Mutating a minibinder against an archaeal phosphoribosyltransferase

The binder covers a patch of hypoxanthine/guanine phosphoribosyltransferase from Methanosarcina acetivorans where two helices end and run into loops, next to a strand. This surface mixes charged side chains, nonpolar side chains and backbone groups available for hydrogen bonding. The binder is a helical miniprotein of 93 residues.

Target sequence: MLERLKDSLVNSPVIKRGEYNYFIHPISDGVPSIDPRLIEEIANYIIRIADMDVDTILTIEAMGIPVANALSLKTGIPLTIVRKRPYFLEGEVELSQSTGYSKGVLYINGLKKGDRVVIVDDVISTGGTLLALVKALQNMGVEITDVISVIGRGAGYFKLRELGVEPKILVTIDVSEKGVEIQDVFGDQ

Starting binder sequence: MEEEWDRLLERAYEALFERGFGSERAYVEFAERLAPVADREDREALVRIMAEGGRGLPDRLYVFLQRLARKSKDKSEEQQAAIIAVIAELLER

Predicted complex (target, then binder):
């Protein structure tokens, strides 16, 4: 299951940036290109495992968008995108987030109390972005049916459990100077 | 009843995606036969699903069944079992 995703991950180039090993992958980086068969494999798997009975699919720019858009097209469910710039619209919600590399402000538009969302993200690493998003949605009274990340590395997502959220991570990886190694596949036993 | 809905949804996934119904027309017929177990709002959703058709038809029907399962939990257990039985029979086609 998820054979294209696993194969592409183990063949990802890894570059060293200080003490950190970056993997480069079409899903996380859009580089070199995103194969439509890879995206469709991922979207099909998410539909199988996630509660998709929602008002909208929620993702964060930029690299959550390709997978979330594929889901939107396949299911007919709208796509809502958390942005990195404000639009100053009525009801816009601002939230701060931090990652292992940067801090930033995110802006939520188009959601209101009682909305049901499924969150789809490309990679969870430190979990700071998803943690901030989940907190903001809960404060807004938005119901989160599932939190999905295509790729996971690190332990950041454990903090989401404190908010009552258990993310579903399609493929968990370890990244070293020697490359990418698959650690777990969601629903594979 | 929750476990029975979960098992039905797993069977639906297998029928809609793994086995398949063999043609777009067969999926449309499945959608038509779901109408009696849906309320007015969901019947309108089925009409839109059928009109749109195409390669996303199995996906949209599966999500529709998830919605139906959620909305049916407010009904009596007898009503839920009857709905599950209808859907299970339709999946066996």
């Amino acid at each position: 299951m998820l054979e294209r995703l696993k194969d592409s991950l183990v063949n990802s180039p890894v570059i060293k940036r200080g003490e950190y090993n970056y993997f480069i992958h079409p899903i996380s980086d859009g580089v070199p290109s995103i194969d439509p068969r890879l995206i469709e494999e991922i979207a099909n798997y998410i539909i199988r495992i996630a509660d998709m009975d929602v008002d909208t699919i929620l993702t964060i720019e930029a690299m959550g968008i390709p997978v979330a858009n594929a889901l939107s097209l396949k299911t007919g469910i709208p796509l809502t995108i958390v942005r990195k710039r404000p639009y100053f619209l009525e009801g816009e919600v601002e939230l701060s987030q931090s990652t292992g590399y940067s801090k930033g402000v995110l802006y939520i538009n188009g959601l209101k109390k009682g909305d049901r969302v499924v969150i789809v993200d490309d990679v969870i690493s430190t979990g700071g972005t998803l943690l901030a998003l989940v907190k903001a949605l809960q404060n807004m009274g938005v119901e989160i049916t599932d939190v999905i990340s295509v790729i996971g590395r690190g332990a950041g997502y454990f903090k989401l459990r404190e908010l009552g959220v258990e993310p579903k991570i399609l493929v968990t990886i370890d990244v070293s100077e020697k490359g990418v190694e698959i650690q777990d596949v969601f629903g594979d036993q | 009843m929750e476990e029975e809905w979960d098992r039905l949804l797993e069977r639906a996934y297998e029928a809609l995606f793994e086995r398949g119904f063999g043609s777009e027309r067969a999926y449309v017929e499945f959608a038509e036969r779901l109408a009696p177990v849906a309320d007015r709002e969901d019947r309108e959703a089925l009409v839109r699903i059928m009109a749109e058709g195409g390669r996303g038809l199995p996906d949209r029907l599966y999500v529709f069944l998830q919605r139906l399962a959620r909305k049916s939990k407010d009904k009596s257990e007898e009503q839920q079992a009857a709905i599950i039985a209808v859907i299970a029979e339709l999946l066996e086609r």

At the start, the binder's first helix rests Tyr13 against target Arg48 and pairs Glu18 with that arginine in a salt bridge. The fourth helix supplies the rest of the interface. Its Asp59 lies against target Ile47 and forms a salt bridge with target Lys74, while Arg60 and Gln66 hydrogen bond to the target's backbone. Binder Tyr62 meets target Ile47, binder Val63 meets target Met52 and Thr75, and binder Arg67 and Arg70 reach target Asp53.

Every structure here, and every gain, loss or tie, is a computed estimate rather than a measurement. Each candidate adds one mutation to the parent, the best binder design so far, and is compared with it.

The first candidate carries Tyr13→Gln, in the first helix, and its predicted affinity is higher. Tyrosine simply lies against target Arg48, whereas glutamine keeps that contact and adds a hydrogen bond to the arginine's backbone. Binder Phe17 also settles against target Arg48, although binder Val63 loses touch with target Thr75. A slim, flexible amide can reach backbone groups that a rigid ring cannot, which plausibly explains the gain. This candidate becomes the parent.

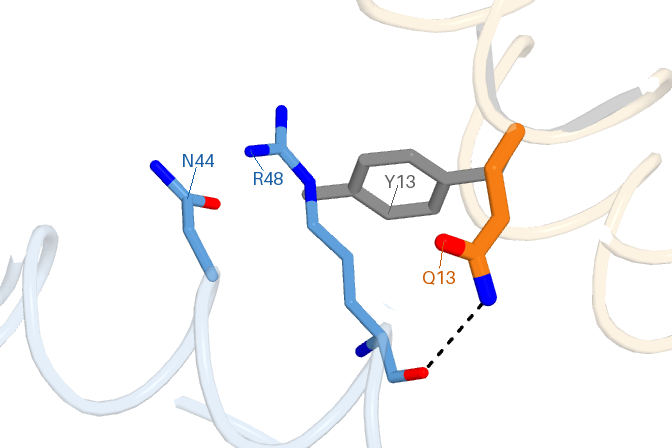
Tyr13→Gln beside target Asn44 and Arg48, with the old side chain in gray, the new one in orange and the target's residues in blue. The close-ups each come from a single predicted structure, whose polar contacts are dashed; only those that persist from model to model count as bonds in the text.

One turn along the helix, Phe17→Met makes predicted affinity much lower. In the parent, the ring lies against target Arg48; with methionine, the binder can no longer be placed reliably on the target, so there are no new contacts to interpret. Aromatic rings offer arginine a flat, electron-rich face, and a flexible methionine may be a poor substitute. Phe17 stays.

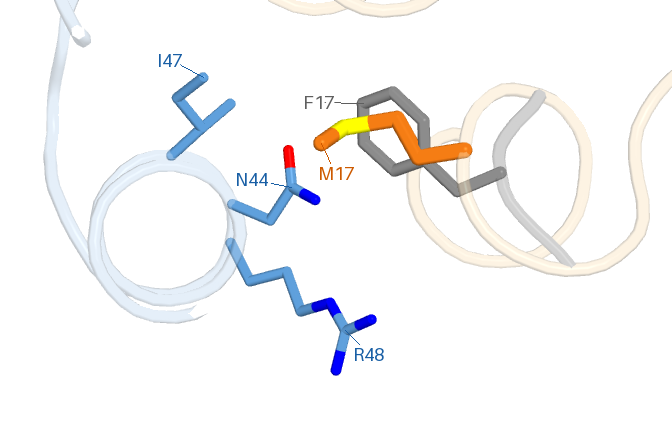
Phe17→Met with target Asn44, Ile47 and Arg48.

With Asp59→Trp, in the fourth helix, predicted affinity is far lower. The parent's aspartate fits against target Ile47 and Lys74 and complements the lysine's positive charge. The candidate has no dependable bound arrangement. Tryptophan both removes the charge and adds considerable bulk, and either could be responsible. The mutation is dropped.

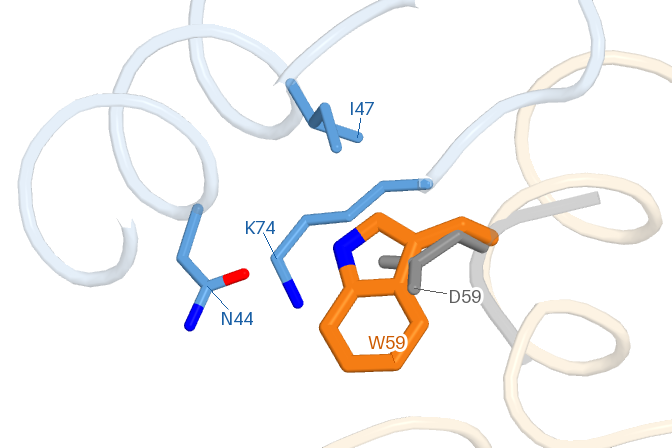
Asp59→Trp with target Asn44, Ile47 and Lys74.

Gly56→His, in the loop before the fourth helix, gives higher predicted affinity. Glycine only grazes target Lys74, but histidine has a ring to lay against it. Binder Arg60 also gains a hydrogen bond to the backbone of that lysine. The benefit probably comes from covering more of the lysine with a side chain that is usually uncharged. His56 joins Gln13 in the parent.

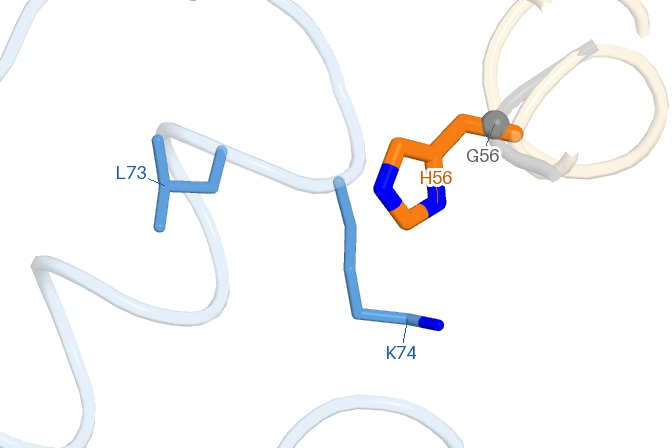
Gly56→His with target Leu73 and Lys74.

Predicted affinity is lower for Tyr62→Phe, in the fourth helix. In this parent, tyrosine makes only glancing contact with target Ile47 and Arg48, and phenylalanine brushes Ile47 alone. The residues differ by just a hydroxyl group, so its reach or polarity may help near the arginine, though such faint contacts explain little. Tyrosine is retained.

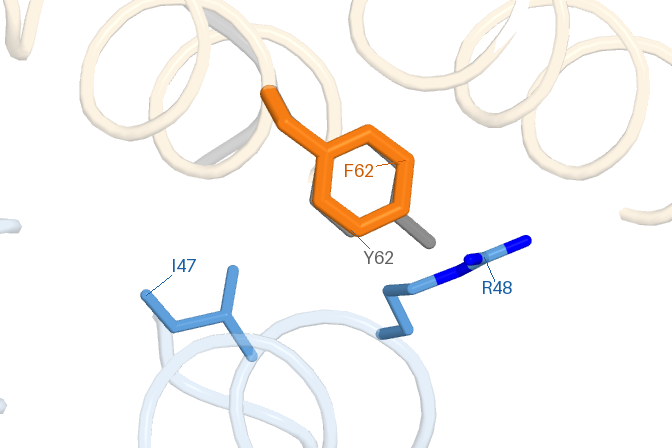
Tyr62→Phe with target Ile47 and Arg48.

Arg60→Gln, in the same helix, leaves predicted affinity essentially unchanged. Arginine hydrogen bonds to the backbone of target Leu73 and Lys74 and leans on target Thr75. Glutamine keeps only the Thr75 contact, while binder Tyr62 moves into firmer contact with target Ile47. Either that contact offsets the loss, or the hydrogen bonds contribute less than their appearance suggests. With no advantage from the change, the parent keeps Arg60.

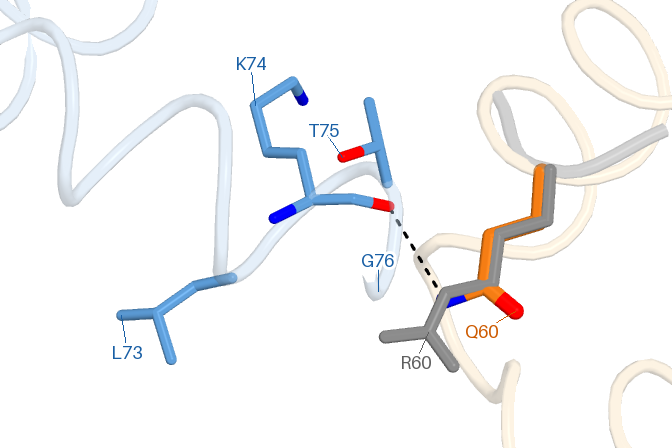
Arg60→Gln with target Leu73, Lys74, Thr75 and Gly76.

Farther along the fourth helix, Arg67→Glu results in much lower predicted affinity. The arginine sits against target Asp53, and the glutamate candidate yields no trustworthy model of the complex. Although the parent shows no salt bridge here, reversing the charge would put a carboxylate beside another carboxylate, making repulsion a reasonable inference. Arg67 remains.

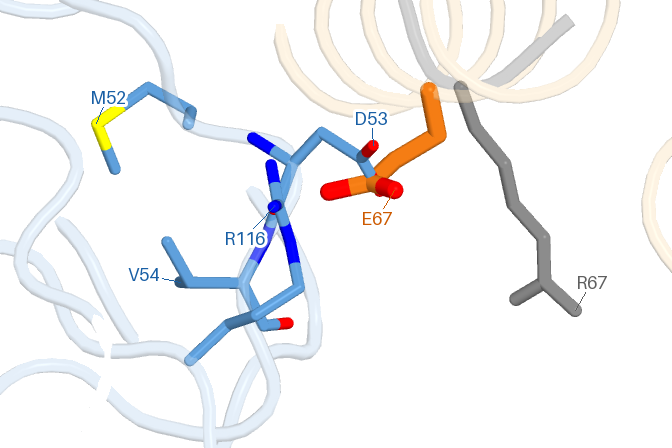
Arg67→Glu, overlaid on the parent's bound position, with target Met52, Asp53, Val54 and Arg116.

For Arg70→Trp, a turn beyond, predicted affinity is far lower. The parent's arginine forms a salt bridge with target Asp53 and lies against target Arg116, despite their shared positive charge. With tryptophan, the binder's placement becomes uncertain. Any relief from removing a like charge seems to be outweighed by the lost salt bridge, the bulky ring or both. The parent is unchanged.

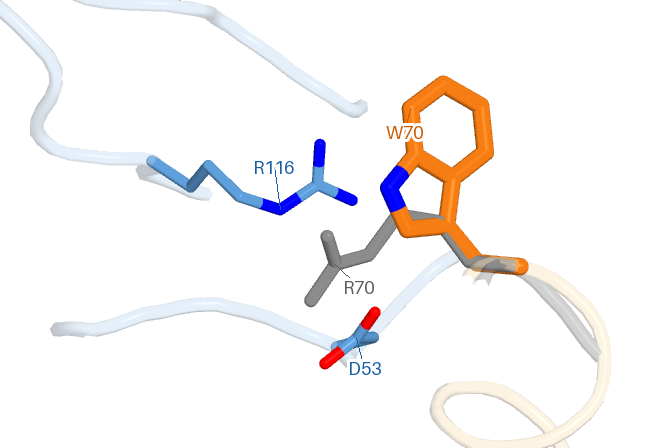
Arg70→Trp, superimposed on the parent's bound position, with target Asp53 and Arg116.

The candidate bearing Tyr62→Ile has much lower predicted affinity. Tyrosine touches target Ile47 and Arg48 only lightly, yet its replacement leaves no reliable binding geometry. Isoleucine is shorter and branches close to the backbone, so it may fit this helical position poorly. Since phenylalanine costs less, the aromatic ring appears to matter along with the hydroxyl. The mutation is discarded.

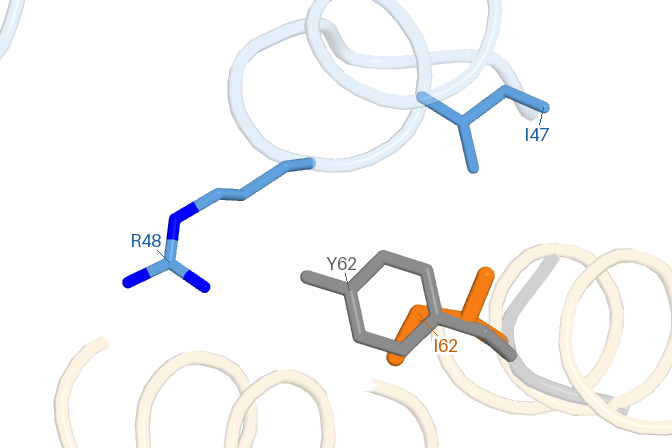
Tyr62→Ile with target Ile47 and Arg48.

Phe17→Met returns, now in the parent containing His56, and predicted affinity is lower. This time the contacts can be compared. Phenylalanine spans target Ile47 and Arg48, while methionine holds only Ile47, and binder Gln13 loses its hydrogen bond to the backbone of target Arg48. This supports the idea that the ring suits the arginine, and shows how a mutation can disturb a neighbor's contact. The parent keeps phenylalanine.

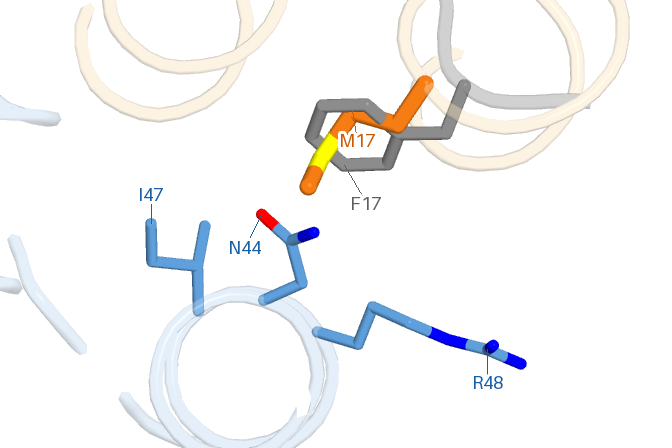
Phe17→Met alongside target Asn44, Ile47 and Arg48.

Arg60→Thr sends predicted affinity far lower. Threonine stays against target Thr75 but gives up the hydrogen bonds to the backbone of target Leu73 and Lys74. Glutamine loses those same bonds at no apparent cost, so their absence alone cannot explain the result. Threonine is short, branched and less suited to helices, which suggests that this position prefers a longer, flexible side chain. Arginine is kept.

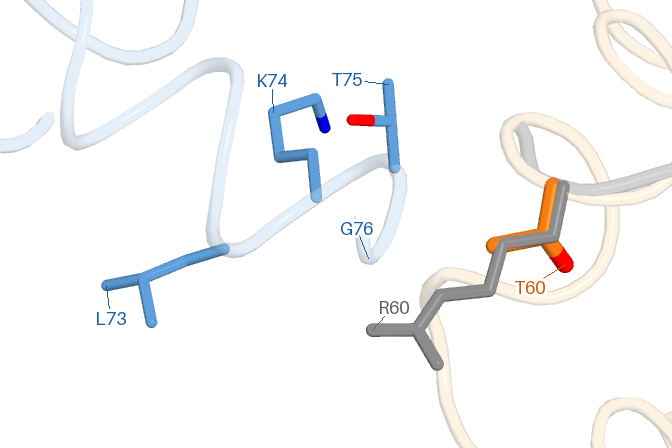
Arg60→Thr with target Leu73, Lys74, Thr75 and Gly76.

With Ala69→Lys, in the fourth helix, predicted affinity is higher. Neither residue makes a lasting contact with the target, so the contacts do not explain the gain. An effect on the binder's own helix or overall charge is possible but untested. Lys69 is carried forward with Gln13 and His56.

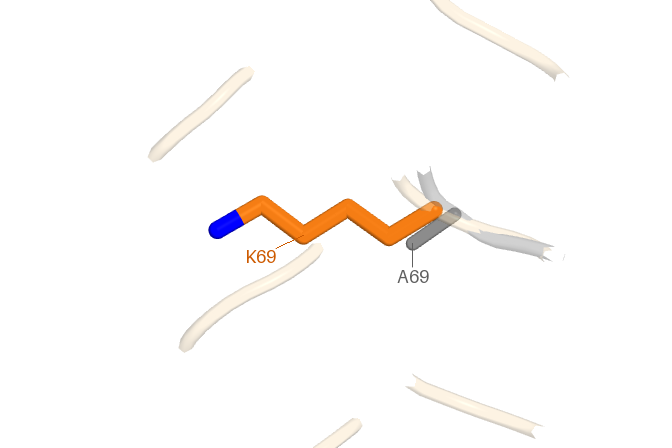
Ala69→Lys, with no target residue near enough to be drawn.

Repeating Tyr62→Phe in this parent gives lower predicted affinity. Here both rings rest against target Ile47, and the differences appear in the binder's first helix: Gln13 no longer lies closely against target Arg48, and Phe17 parts from target Ile47. The hydroxyl may help hold this part of the interface in position. Removing it is unfavorable in both parents tested, and Tyr62 stays.

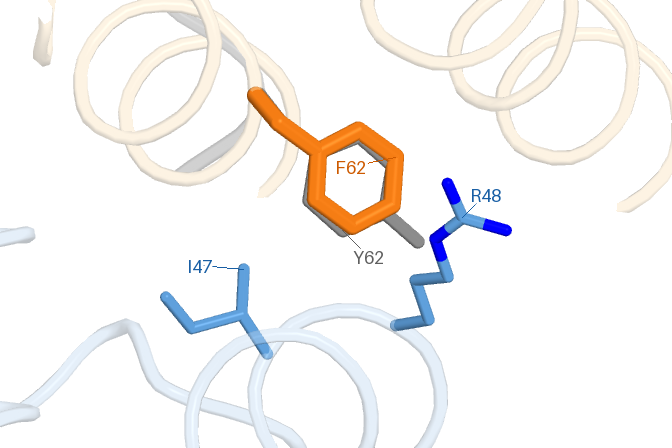
Tyr62→Phe alongside target Ile47 and Arg48.

Back in the loop, His56→Arg makes predicted affinity much lower. Arginine lies against target Lys74, as histidine does, but brings a positive charge close to the lysine's own. Binder Arg60 loses its hydrogen bond to that lysine's backbone, while binder Val63 regains contact with target Thr75. Charge repulsion is a likely cause, and unlike binder Arg70, this arginine has no salt bridge to the target to compensate. Histidine remains.

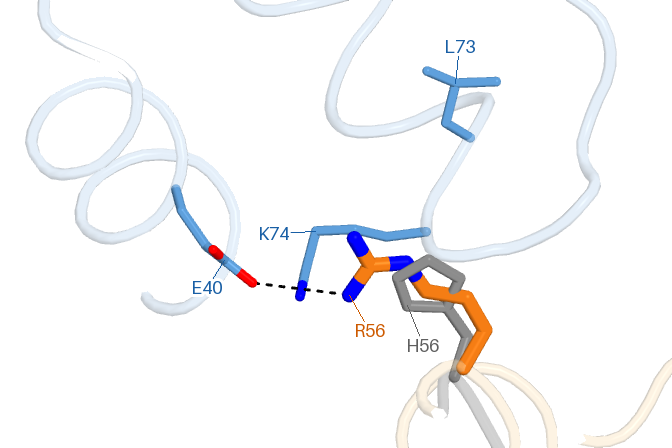
His56→Arg with target Glu40, Leu73 and Lys74.

Arg60→Gly yields far lower predicted affinity. The parent's arginine engages target Leu73, Lys74 and Thr75, and without its side chain no convincing complex emerges. Glycine also tends to destabilize helices. Together with the glutamine and threonine results, this points to a need for length and helix compatibility more than positive charge. The mutation is not kept.

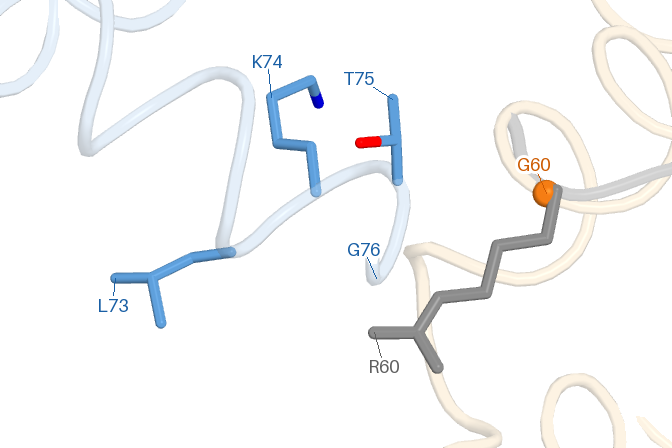
Arg60→Gly with target Leu73, Lys74, Thr75 and Gly76.

For Ala38→Leu, in another binder loop, predicted affinity is much lower. Neither alanine nor leucine touches the target consistently, so the interface offers no explanation. The larger side chain might disturb the loop or the arrangement of the binder's helices. Ala38 is retained.

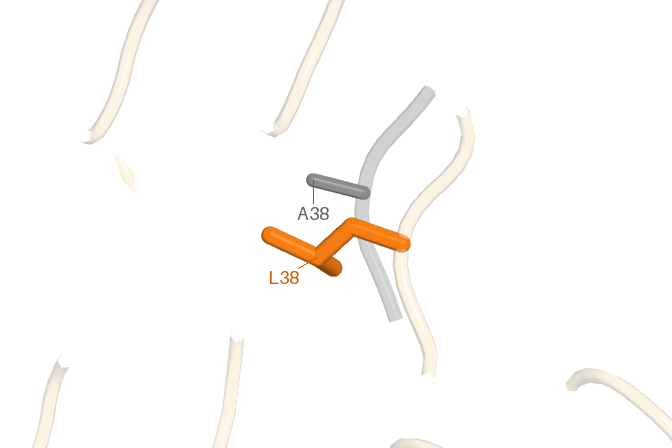
Ala38→Leu, with no target residue within drawing range.

The best design overall combines Tyr13→Gln, Gly56→His and Ala69→Lys. Its predicted affinity is much higher than that of the starting binder, and its interface is modelled with confidence.

Final binder sequence: MEEEWDRLLERAQEALFERGFGSERAYVEFAERLAPVADREDREALVRIMAEGGRHLPDRLYVFLQRLKRKSKDKSEEQQAAIIAVIAELLER

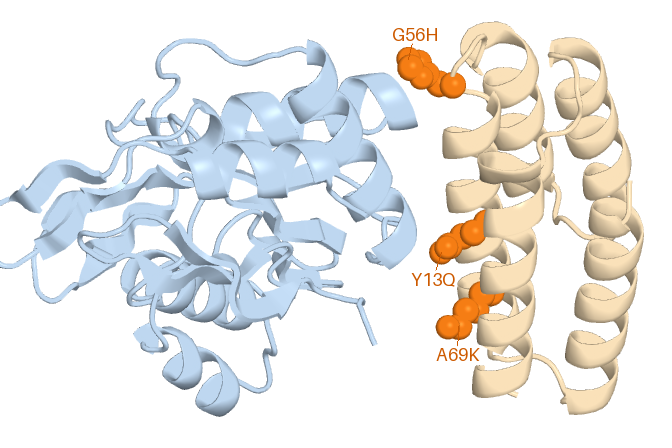
The whole final complex, with the target in pale blue, the binder in pale orange and the side chains that differ from the start as orange spheres.

Around target Ile47 and Arg48, the predictions favor a binder with glutamine at position 13 to reach the backbone, an aromatic ring at 17 and tyrosine, hydroxyl included, at 62. Around target Lys74 and Thr75, they favor histidine at 56, a negative aspartate at 59 and a long polar side chain, arginine or glutamine, at 60. Facing target Asp53, they favor arginines at 67 and 70. Binder Glu18 (a salt bridge with target Arg48), Val63 (nonpolar contact with target Met52) and Gln66 (hydrogen bonds to the backbone of target Ala50 and Met52) complete the modelled interface, though no mutation tests them.

The predictions argue against adding positive charge beside target Lys74 or negative charge beside target Asp53. They also disfavor trading the binder's salt bridges for tryptophan, removing its rings at 17 and 62, and placing threonine or glycine at 60. Away from direct contact, they prefer lysine over alanine at binder position 69 and alanine over leucine at 38, for reasons the interface does not reveal.